Nanobody substitutions against a DUF721 domain-containing protein

The target is a DUF721 domain-containing protein from Bacteroidales: MDRFFSDGGAGDRTGNAGVTGPRQGSVRMARKEAVPMDVLVSQYIKEMKLVNGLNRQRIFEAWDVASGAGGYTVNKYLKNGVLYCSISSSVVRNQLSFQKTRILELMNDFLLKDALFVRDEGKTVFVKDVVLR

The starting nanobody, numbered sequentially along its chain, is: EVQLVESGGGVVQPGGSLRLSCAASGFTISDYFVYWYRQAAGIERELIASIGRYGATEYVDSVKGRFTISRDNSENTMYLQMNSLRAEDTGLYYCAAAGPGQVLLPPLYWGQGTLVTVSS

The predicted pose of the binder on its target:
């Protein structure tokens, strides 16, 4: 740690941090010994996309498990904690619309117990609402 | 042995009020999703009100604002307060309890029903 960012220990005499652009350059540290900031940001973005994609799939699984209507659900998407479901049968859609509280409780219980679902500490409500179309 | 027993039905004039009770035995009512259904003559049984395990309530439009579902966990009993009753509210009222299974499955436990008659 100290050696990678310590310009003062390794002979950086200017005190400028050594880099005129977004990257550090005054000490001429070998990049192969440290992960550049642009690589760290790229790796973070890739991890966030994978986590968001995994979590979305777990929410879709929670819908199928809670509702039992996976075979009637022709499209699903998630926006701002609200799950939008297009239901192919008007009879099934009507049955589901009267039980949204139960669907939401079952979905959030599933996600709370799901080892694959990545969640913030202490949070217990992950799906705020279900909209049936 | 699991039972749900409804009571409080009767004859009432339009605009009147009734309070239905649903006493549960053999299980803890707060662990279940609990519902009121009604059935008018010649019509399929319809869900009218629900209360979730954490107290959230839901109503069909025809009773919203007039009916209130509630639960007393210390008495292991659910209630339906019915106000501003109309002739169209006449029917057999059932309580039902659903476990953790999927929503499209029918409730696990049903009461025998209590009759409500709204007559002018």
């Amino acid at each position: 740690m100290d050696r990678f960012f310590s310009d003062g220990g390794a002979g950086d005499r200017t005190g400028n941090a050594g880099v005129t652009g977004p990257r550090q350059g005054s000490v001429r540290m070998a990049r192969k010994e440290a992960v550049p900031m642009d690589v760290l940001v790229s790796q973070y973005i890739k991890e966030m996309k994978l986590v968001n994609g995994l979590n979305r799939q777990r929410i879709f699984e929670a819908w199928d498990v809670a509702s039992g209507a996976g075979g009637y659900t022709v499209n699903k998407y998630l926006k701002n904690g609200v799950l939008y479901c297009s239901i192919s049968s008007s009879v099934v859609r009507n049955q589901l619309s009267f039980q949204k509280t139960r669907i939401l409780e079952l979905m959030n219980d599933f996600l709370l117990k799901d080892a694959l679902f990545v969640r913030d500490e202490g949070k217990t409500v992950f799906v705020k609402d279900v909209v049936l179309r | 042995e699991v039972q749900l027993v409804e009571s409080g039905g009767g004859v009432v004039q339009p605009g009147g009020s009734l309070r239905l009770s649903c006493a549960a035995s053999g299980f803890t009512i707060s662990d279940y999703f609990v519902y009121w259904y009604r059935q008018a003559a010649g019509i399929e049984r319809e869900l009218i009100a629900s209360i979730g395990r954490y107290g959230a309530t839901e109503y069909v439009d025809s009773v919203k604002g007039r009916f209130t579902i509630s639960r007393d966990n210390s008495e292991n009993t659910m209630y339906l307060q019915m106000n501003s009753l109309r002739a169209e509210d006449t029917g057999l009222y059932y309580c039902a309890a659903a476990g953790p299974g999927q929503v499209l499955l029918p409730p696990l436990y049903w009461g025998q029903g209590t009759l409500v008659t709204v007559s002018s």

All structures here are computed models, and all outcomes are predictions drawn from them, not measurements.

In the binder's CDR3 loop, Leu104 rests against target Ala69, Val92, Gln95 and Leu96 and shares a backbone hydrogen bond with target Ser67. What happens on changing leucine 104 to glutamine?

Prediction: The substitution is predicted to be harmful, so the starting design remains the baseline, the best design so far. The mutant has no reliable docked position. A polar amide probably suits this largely hydrophobic patch poorly.

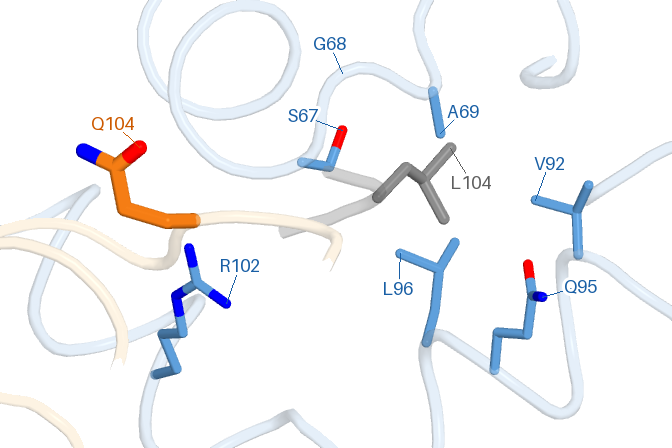
Leucine 104 to glutamine is overlaid on the baseline pose, with the old side chain gray, the new one orange and target residues, including Ala69, Val92 and Leu96, blue. Each close-up shows one of several predicted models, with close polar atoms joined by dashes; a bond that most other predictions lack is treated as absent in the text.

Binder Ala56, in CDR2, only grazes target Thr101 and Glu105. What comes of changing alanine 56 to threonine?

Prediction: This is predicted to be harmless but no improvement, and alanine stays. Threonine settles against target Thr101, a contact that apparently adds little.

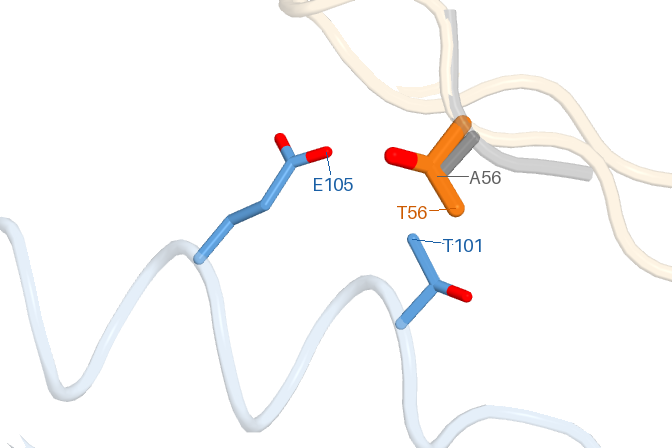
Alanine 56 to threonine is shown beside target Thr101 and Glu105.

In CDR3, binder Gln102 lies against target Gly68 and hydrogen-bonds to its backbone, while its own backbone bonds to target Arg102. How does glutamine 102 to serine fare?

Prediction: Serine is predicted to be helpful and enters the baseline. It touches target Ser67 and keeps the bond to target Arg102. Binder Phe33 loses contact with target Leu106, and binder Leu104 loses its backbone bond to Ser67. A shorter side chain may ease the loop's fit, but the contacts alone do not explain the gain.

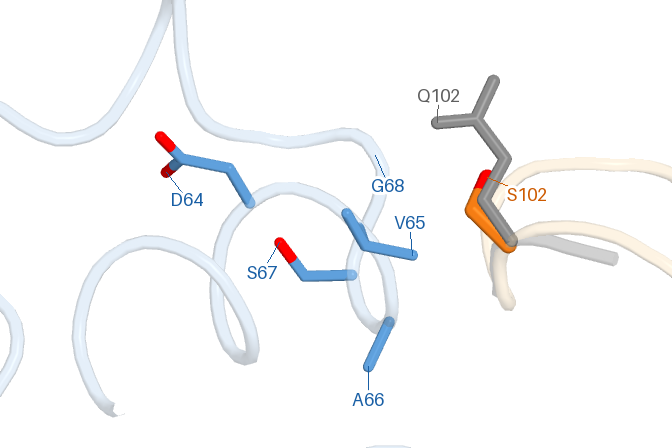
Glutamine 102 to serine is shown with target Asp64 through Gly68.

Binder Leu104 now sits against target Gly68, Ala69, Gln95 and Leu96. What about leucine 104 to threonine?

Prediction: The change is predicted to be very harmful, and the mutant finds no dependable binding mode. Threonine is shorter and more polar, so, like glutamine, it probably cannot replace leucine's hydrophobic surface.

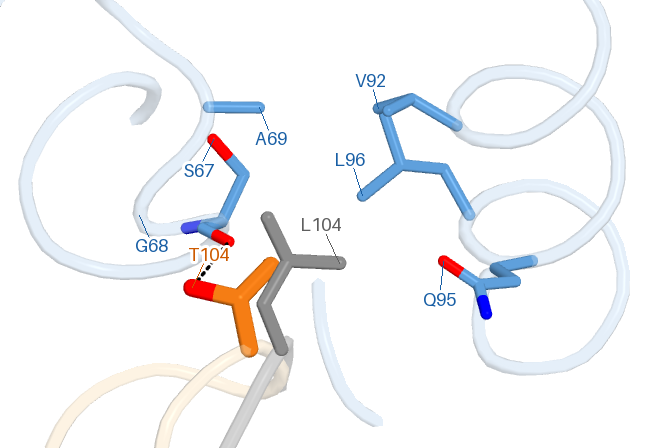
Leucine 104 to threonine appears near target Ala69, Val92, Gln95 and Leu96.

Binder Phe33, in CDR1, contacts target Thr101, Arg102 and Glu105, and binder Tyr54, in CDR2, also leans on Glu105. What follows from changing phenylalanine 33 to methionine and tyrosine 54 to glutamine?

Prediction: Together they are predicted to be very harmful, leaving the binder's placement uncertain. Broad aromatic rings may cover this target helix better than flexible chains do, though neither substitution can be blamed individually.

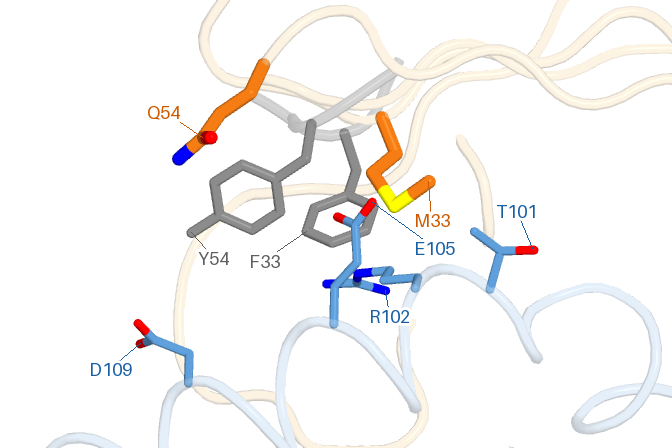
Phenylalanine 33 to methionine and tyrosine 54 to glutamine are shown with target Thr101, Arg102, Glu105 and Asp109.

In CDR3, binder Val103 nestles among target Ser67, Gln99, Arg102 and Ile103, its backbone bonding to target Ala66 and Gln99. Its neighbor Leu104 still covers the patch around target Leu96. What if the mutant combines valine 103 to tyrosine with leucine 104 to proline?

Prediction: A severely harmful effect is predicted, and no trustworthy complex emerges. Tyrosine may be too bulky, while proline restricts the backbone and removes a hydrogen-bond donor. Either could be responsible.

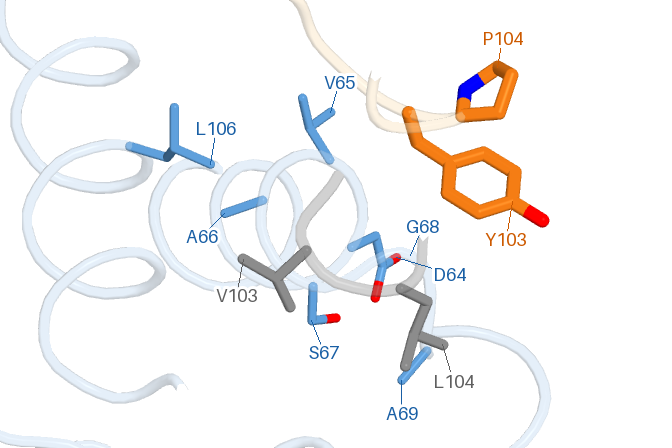
Valine 103 to tyrosine and leucine 104 to proline are overlaid on the baseline pose near target Asp64 through Ala69 and Leu106.

In CDR2, binder Gly52 just brushes target Glu105. Binder Glu58 touches target Lys100 and Thr101, hydrogen-bonding to both backbones and the threonine side chain. How do glycine 52 to threonine and glutamate 58 to glutamine fare together?

Prediction: The pair is predicted to be helpful, and both are carried forward. Thr52 contacts target Thr101 and Glu105 and hydrogen-bonds to the latter. Gln58 bonds to the backbones of target Ser97, Lys100 and Thr101 and meets target Phe98. Among other shifts, binder Tyr54 gains a backbone bond to Glu105 and contact with target Asp109, while binder Val103 loses its backbone bonds. Threonine may fill a gap, and glutamine can donate hydrogen bonds to backbone carbonyls where glutamate cannot, but this mutant does not separate their effects.

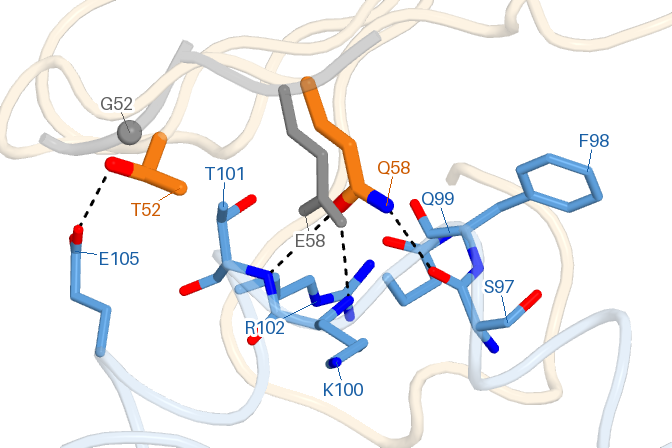
Glycine 52 to threonine and glutamate 58 to glutamine appear with target Ser97 through Arg102 and Glu105.

Binder Gly99, in CDR3, hydrogen-bonds through its backbone to target Arg102. What does glycine 99 to tyrosine do?

Prediction: Tyrosine is predicted to be harmful and is not kept. The bond survives and binder Phe33 gains contact with target Glu105, so the contacts leave the result unexplained. The loop may depend on glycine's flexibility.

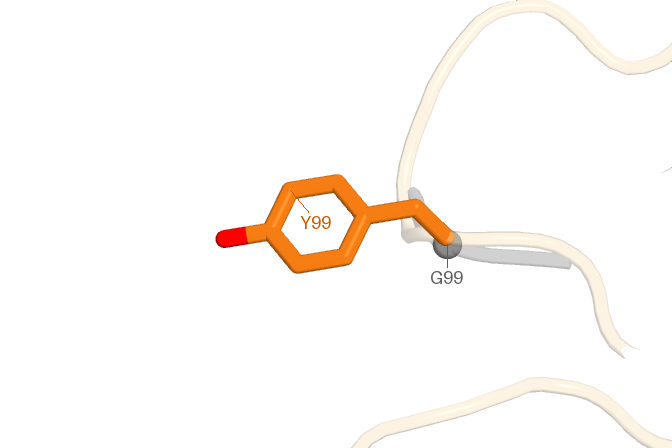
Glycine 99 to tyrosine is shown with no target residue near enough to draw.

Binder Phe33 now rests on target Arg102 and Leu106, and binder Val103 on target Ser67, Gln99, Arg102 and Ile103. What results from phenylalanine 33 to isoleucine plus valine 103 to leucine?

Prediction: This combination is predicted to be very harmful, with no convincing docked arrangement. Both positions remain hydrophobic, which suggests that shape matters at one or both.

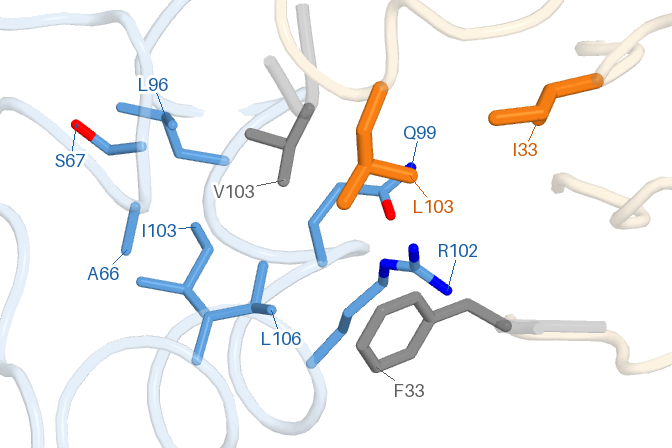
Phenylalanine 33 to isoleucine and valine 103 to leucine are shown near target Ser67, Gln99, Arg102, Ile103 and Leu106.

With binder Val103 in that same niche, what happens on changing only valine 103 to glycine?

Prediction: Removing the side chain is predicted to be very harmful, and the binder cannot be placed reliably. Glycine probably leaves a hollow beside target Ile103 and loosens the loop.

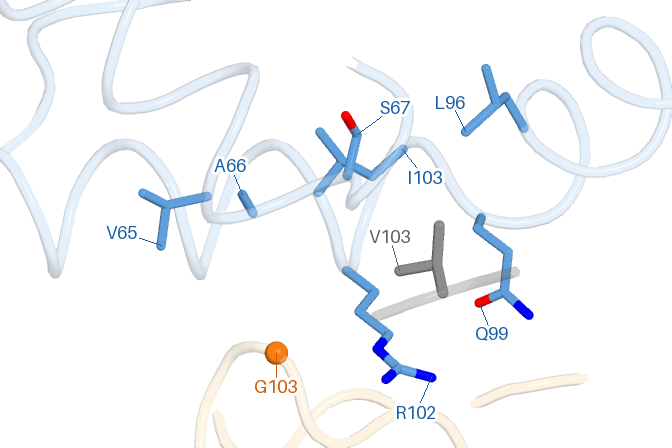
Valine 103 to glycine is overlaid on the baseline pose near target Ser67, Gln99, Arg102 and Ile103.

Binder Val34, in CDR1, makes no lasting contact with the target. What is the effect of valine 34 to leucine?

Prediction: Leucine is predicted to be helpful and joins the baseline. It has no consistent target contact either, so any explanation is indirect. It may improve packing within the nanobody, supporting its neighbors Phe33 and Tyr35.

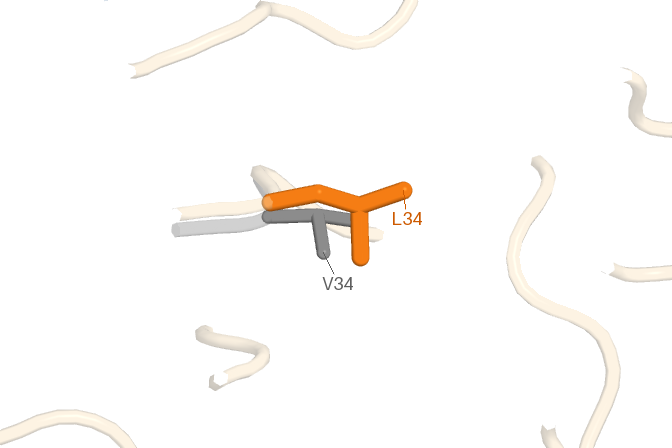
Valine 34 to leucine appears with no target residue within drawing range.

In CDR2, binder Arg53 forms salt bridges with target Glu105 and Asp109, and also lies against Glu105 and bonds to it through its own backbone. How does arginine 53 to glutamate fare?

Prediction: The charge reversal is predicted to be very harmful, and no credible complex results. Glutamate cannot make those salt bridges and is probably repelled by the acidic pair.

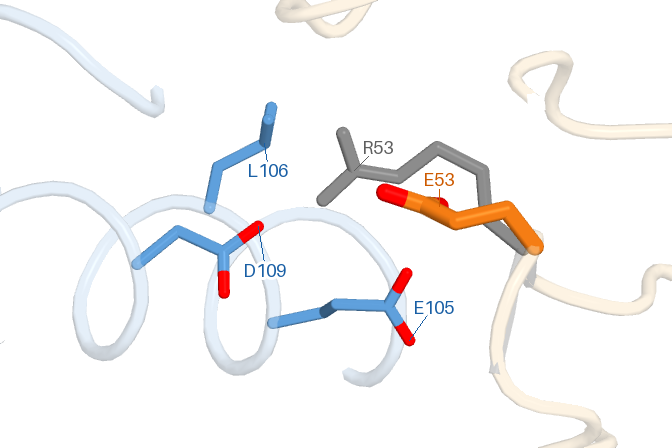
Arginine 53 to glutamate is overlaid on the baseline pose beside target Glu105, Leu106 and Asp109.

Binder Gln58 bonds to the target backbone at Ser97, Lys100 and Thr101 and touches Phe98, while binder Ser102 now only skims target Ser67, Gly68 and Arg102. What about glutamine 58 to glutamate with serine 102 to glutamine?

Prediction: Restoring these starting residues is predicted to be harmful, so the baseline stands. Glu58 touches and bonds to target Thr101 but lacks glutamine's backbone partners, and Gln102 rests on target Gly68. Binder Val103 and Leu104 regain backbone bonds to target Ala66 and Ser67, apparently without making up the loss. Either substitution could contribute.

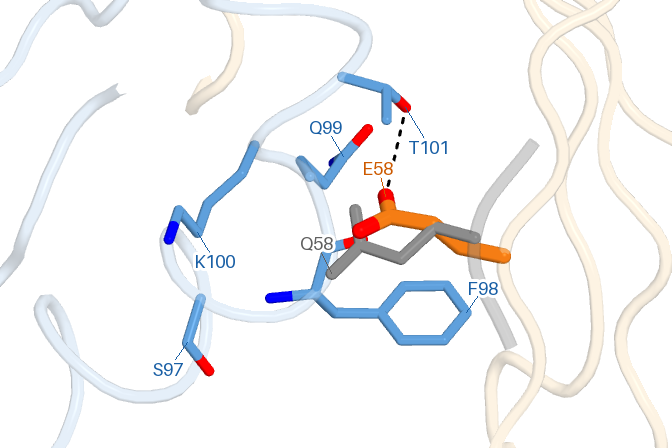
Glutamine 58 to glutamate is shown with target Ser97 through Thr101.

Starting from those same contacts of binder Gln58, what does glutamine 58 to glutamate do alone?

Prediction: By itself it is also predicted to be harmful. Glu58 keeps bonds to the backbones of target Lys100 and Thr101 and adds one to the threonine side chain, but loses Ser97 and Phe98. Binder Leu47 also parts from Phe98. This isolates a preference for glutamine, plausibly because its neutral amide suits exposed backbone carbonyls.

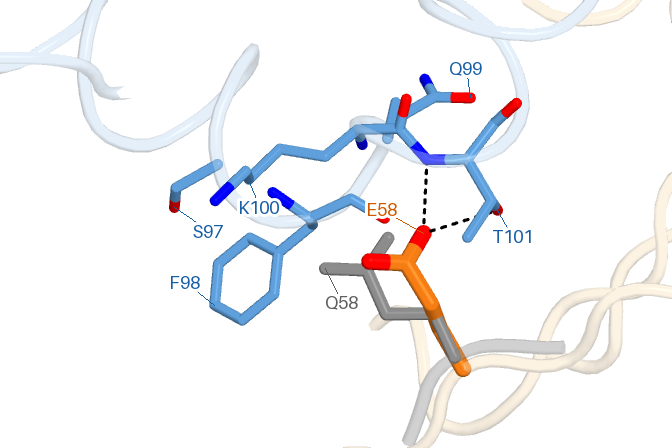
Glutamine 58 to glutamate appears beside target Ser97, Phe98, Lys100 and Thr101.

Binder Gln58 holds the target backbone near Phe98, and the backbone of binder Gly101, in CDR3, bonds to target Arg102. What follows from glutamine 58 to tyrosine with glycine 101 to asparagine?

Prediction: The two are predicted to be very harmful together, with no well-defined binding position. Tyrosine may be unable to reproduce the amide's bonds, or asparagine may strain the loop.

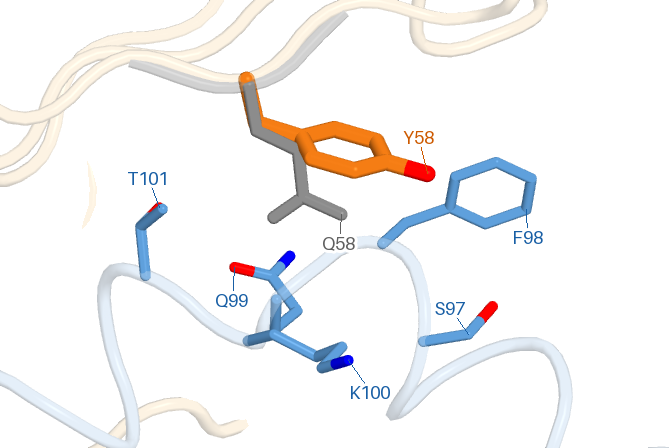
Glutamine 58 to tyrosine is overlaid on the baseline pose near target Ser97 through Thr101.

The best design overall carries valine 34 to leucine, glycine 52 to threonine, glutamate 58 to glutamine and glutamine 102 to serine. It is predicted to be far better than the start, and its interface is modeled with moderate confidence.

Its sequence is: EVQLVESGGGVVQPGGSLRLSCAASGFTISDYFLYWYRQAAGIERELIASITRYGATQYVDSVKGRFTISRDNSENTMYLQMNSLRAEDTGLYYCAAAGPGSVLLPPLYWGQGTLVTVSS

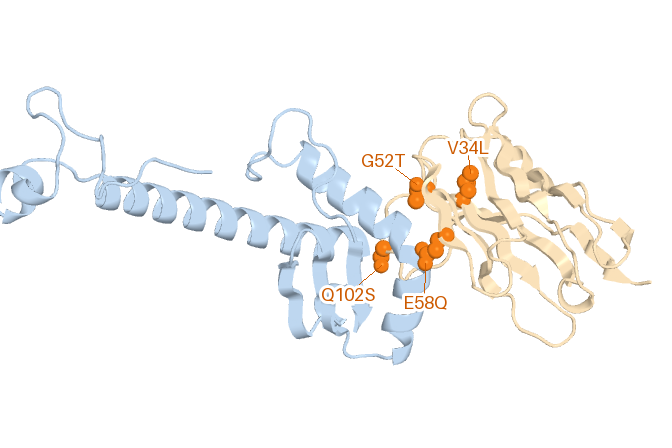
The final complex shows the target in pale blue and the binder in pale orange, with side chains that differ from the start as orange spheres.

Against this target, the predictions favor closely fitting hydrophobic side chains in CDR3: binder Val103 beside target Ile103, and binder Leu104 against target Ala69, Tyr72, Val92, Gln95 and Leu96. In CDR2, they favor a positive Arg53 facing target Glu105 and Asp109, and a neutral Gln58 bonding to the target backbone. Binder Thr52 and the aromatic Phe33 and Tyr54 line the target helix from Thr101 to Asp109, although their support comes only from paired substitutions. Binder Tyr35 bonds to target Gln99 and Arg102, and framework Leu47 and Val60 touch target Phe98, but these positions are untested.

The predictions also favor small residues at binder positions 99 and 102, possibly also at 101, and leucine at 34. They argue against negative charge at 53 or 58, polar replacements at 104, loss of the side chain at 103 and a bulky ring at 99.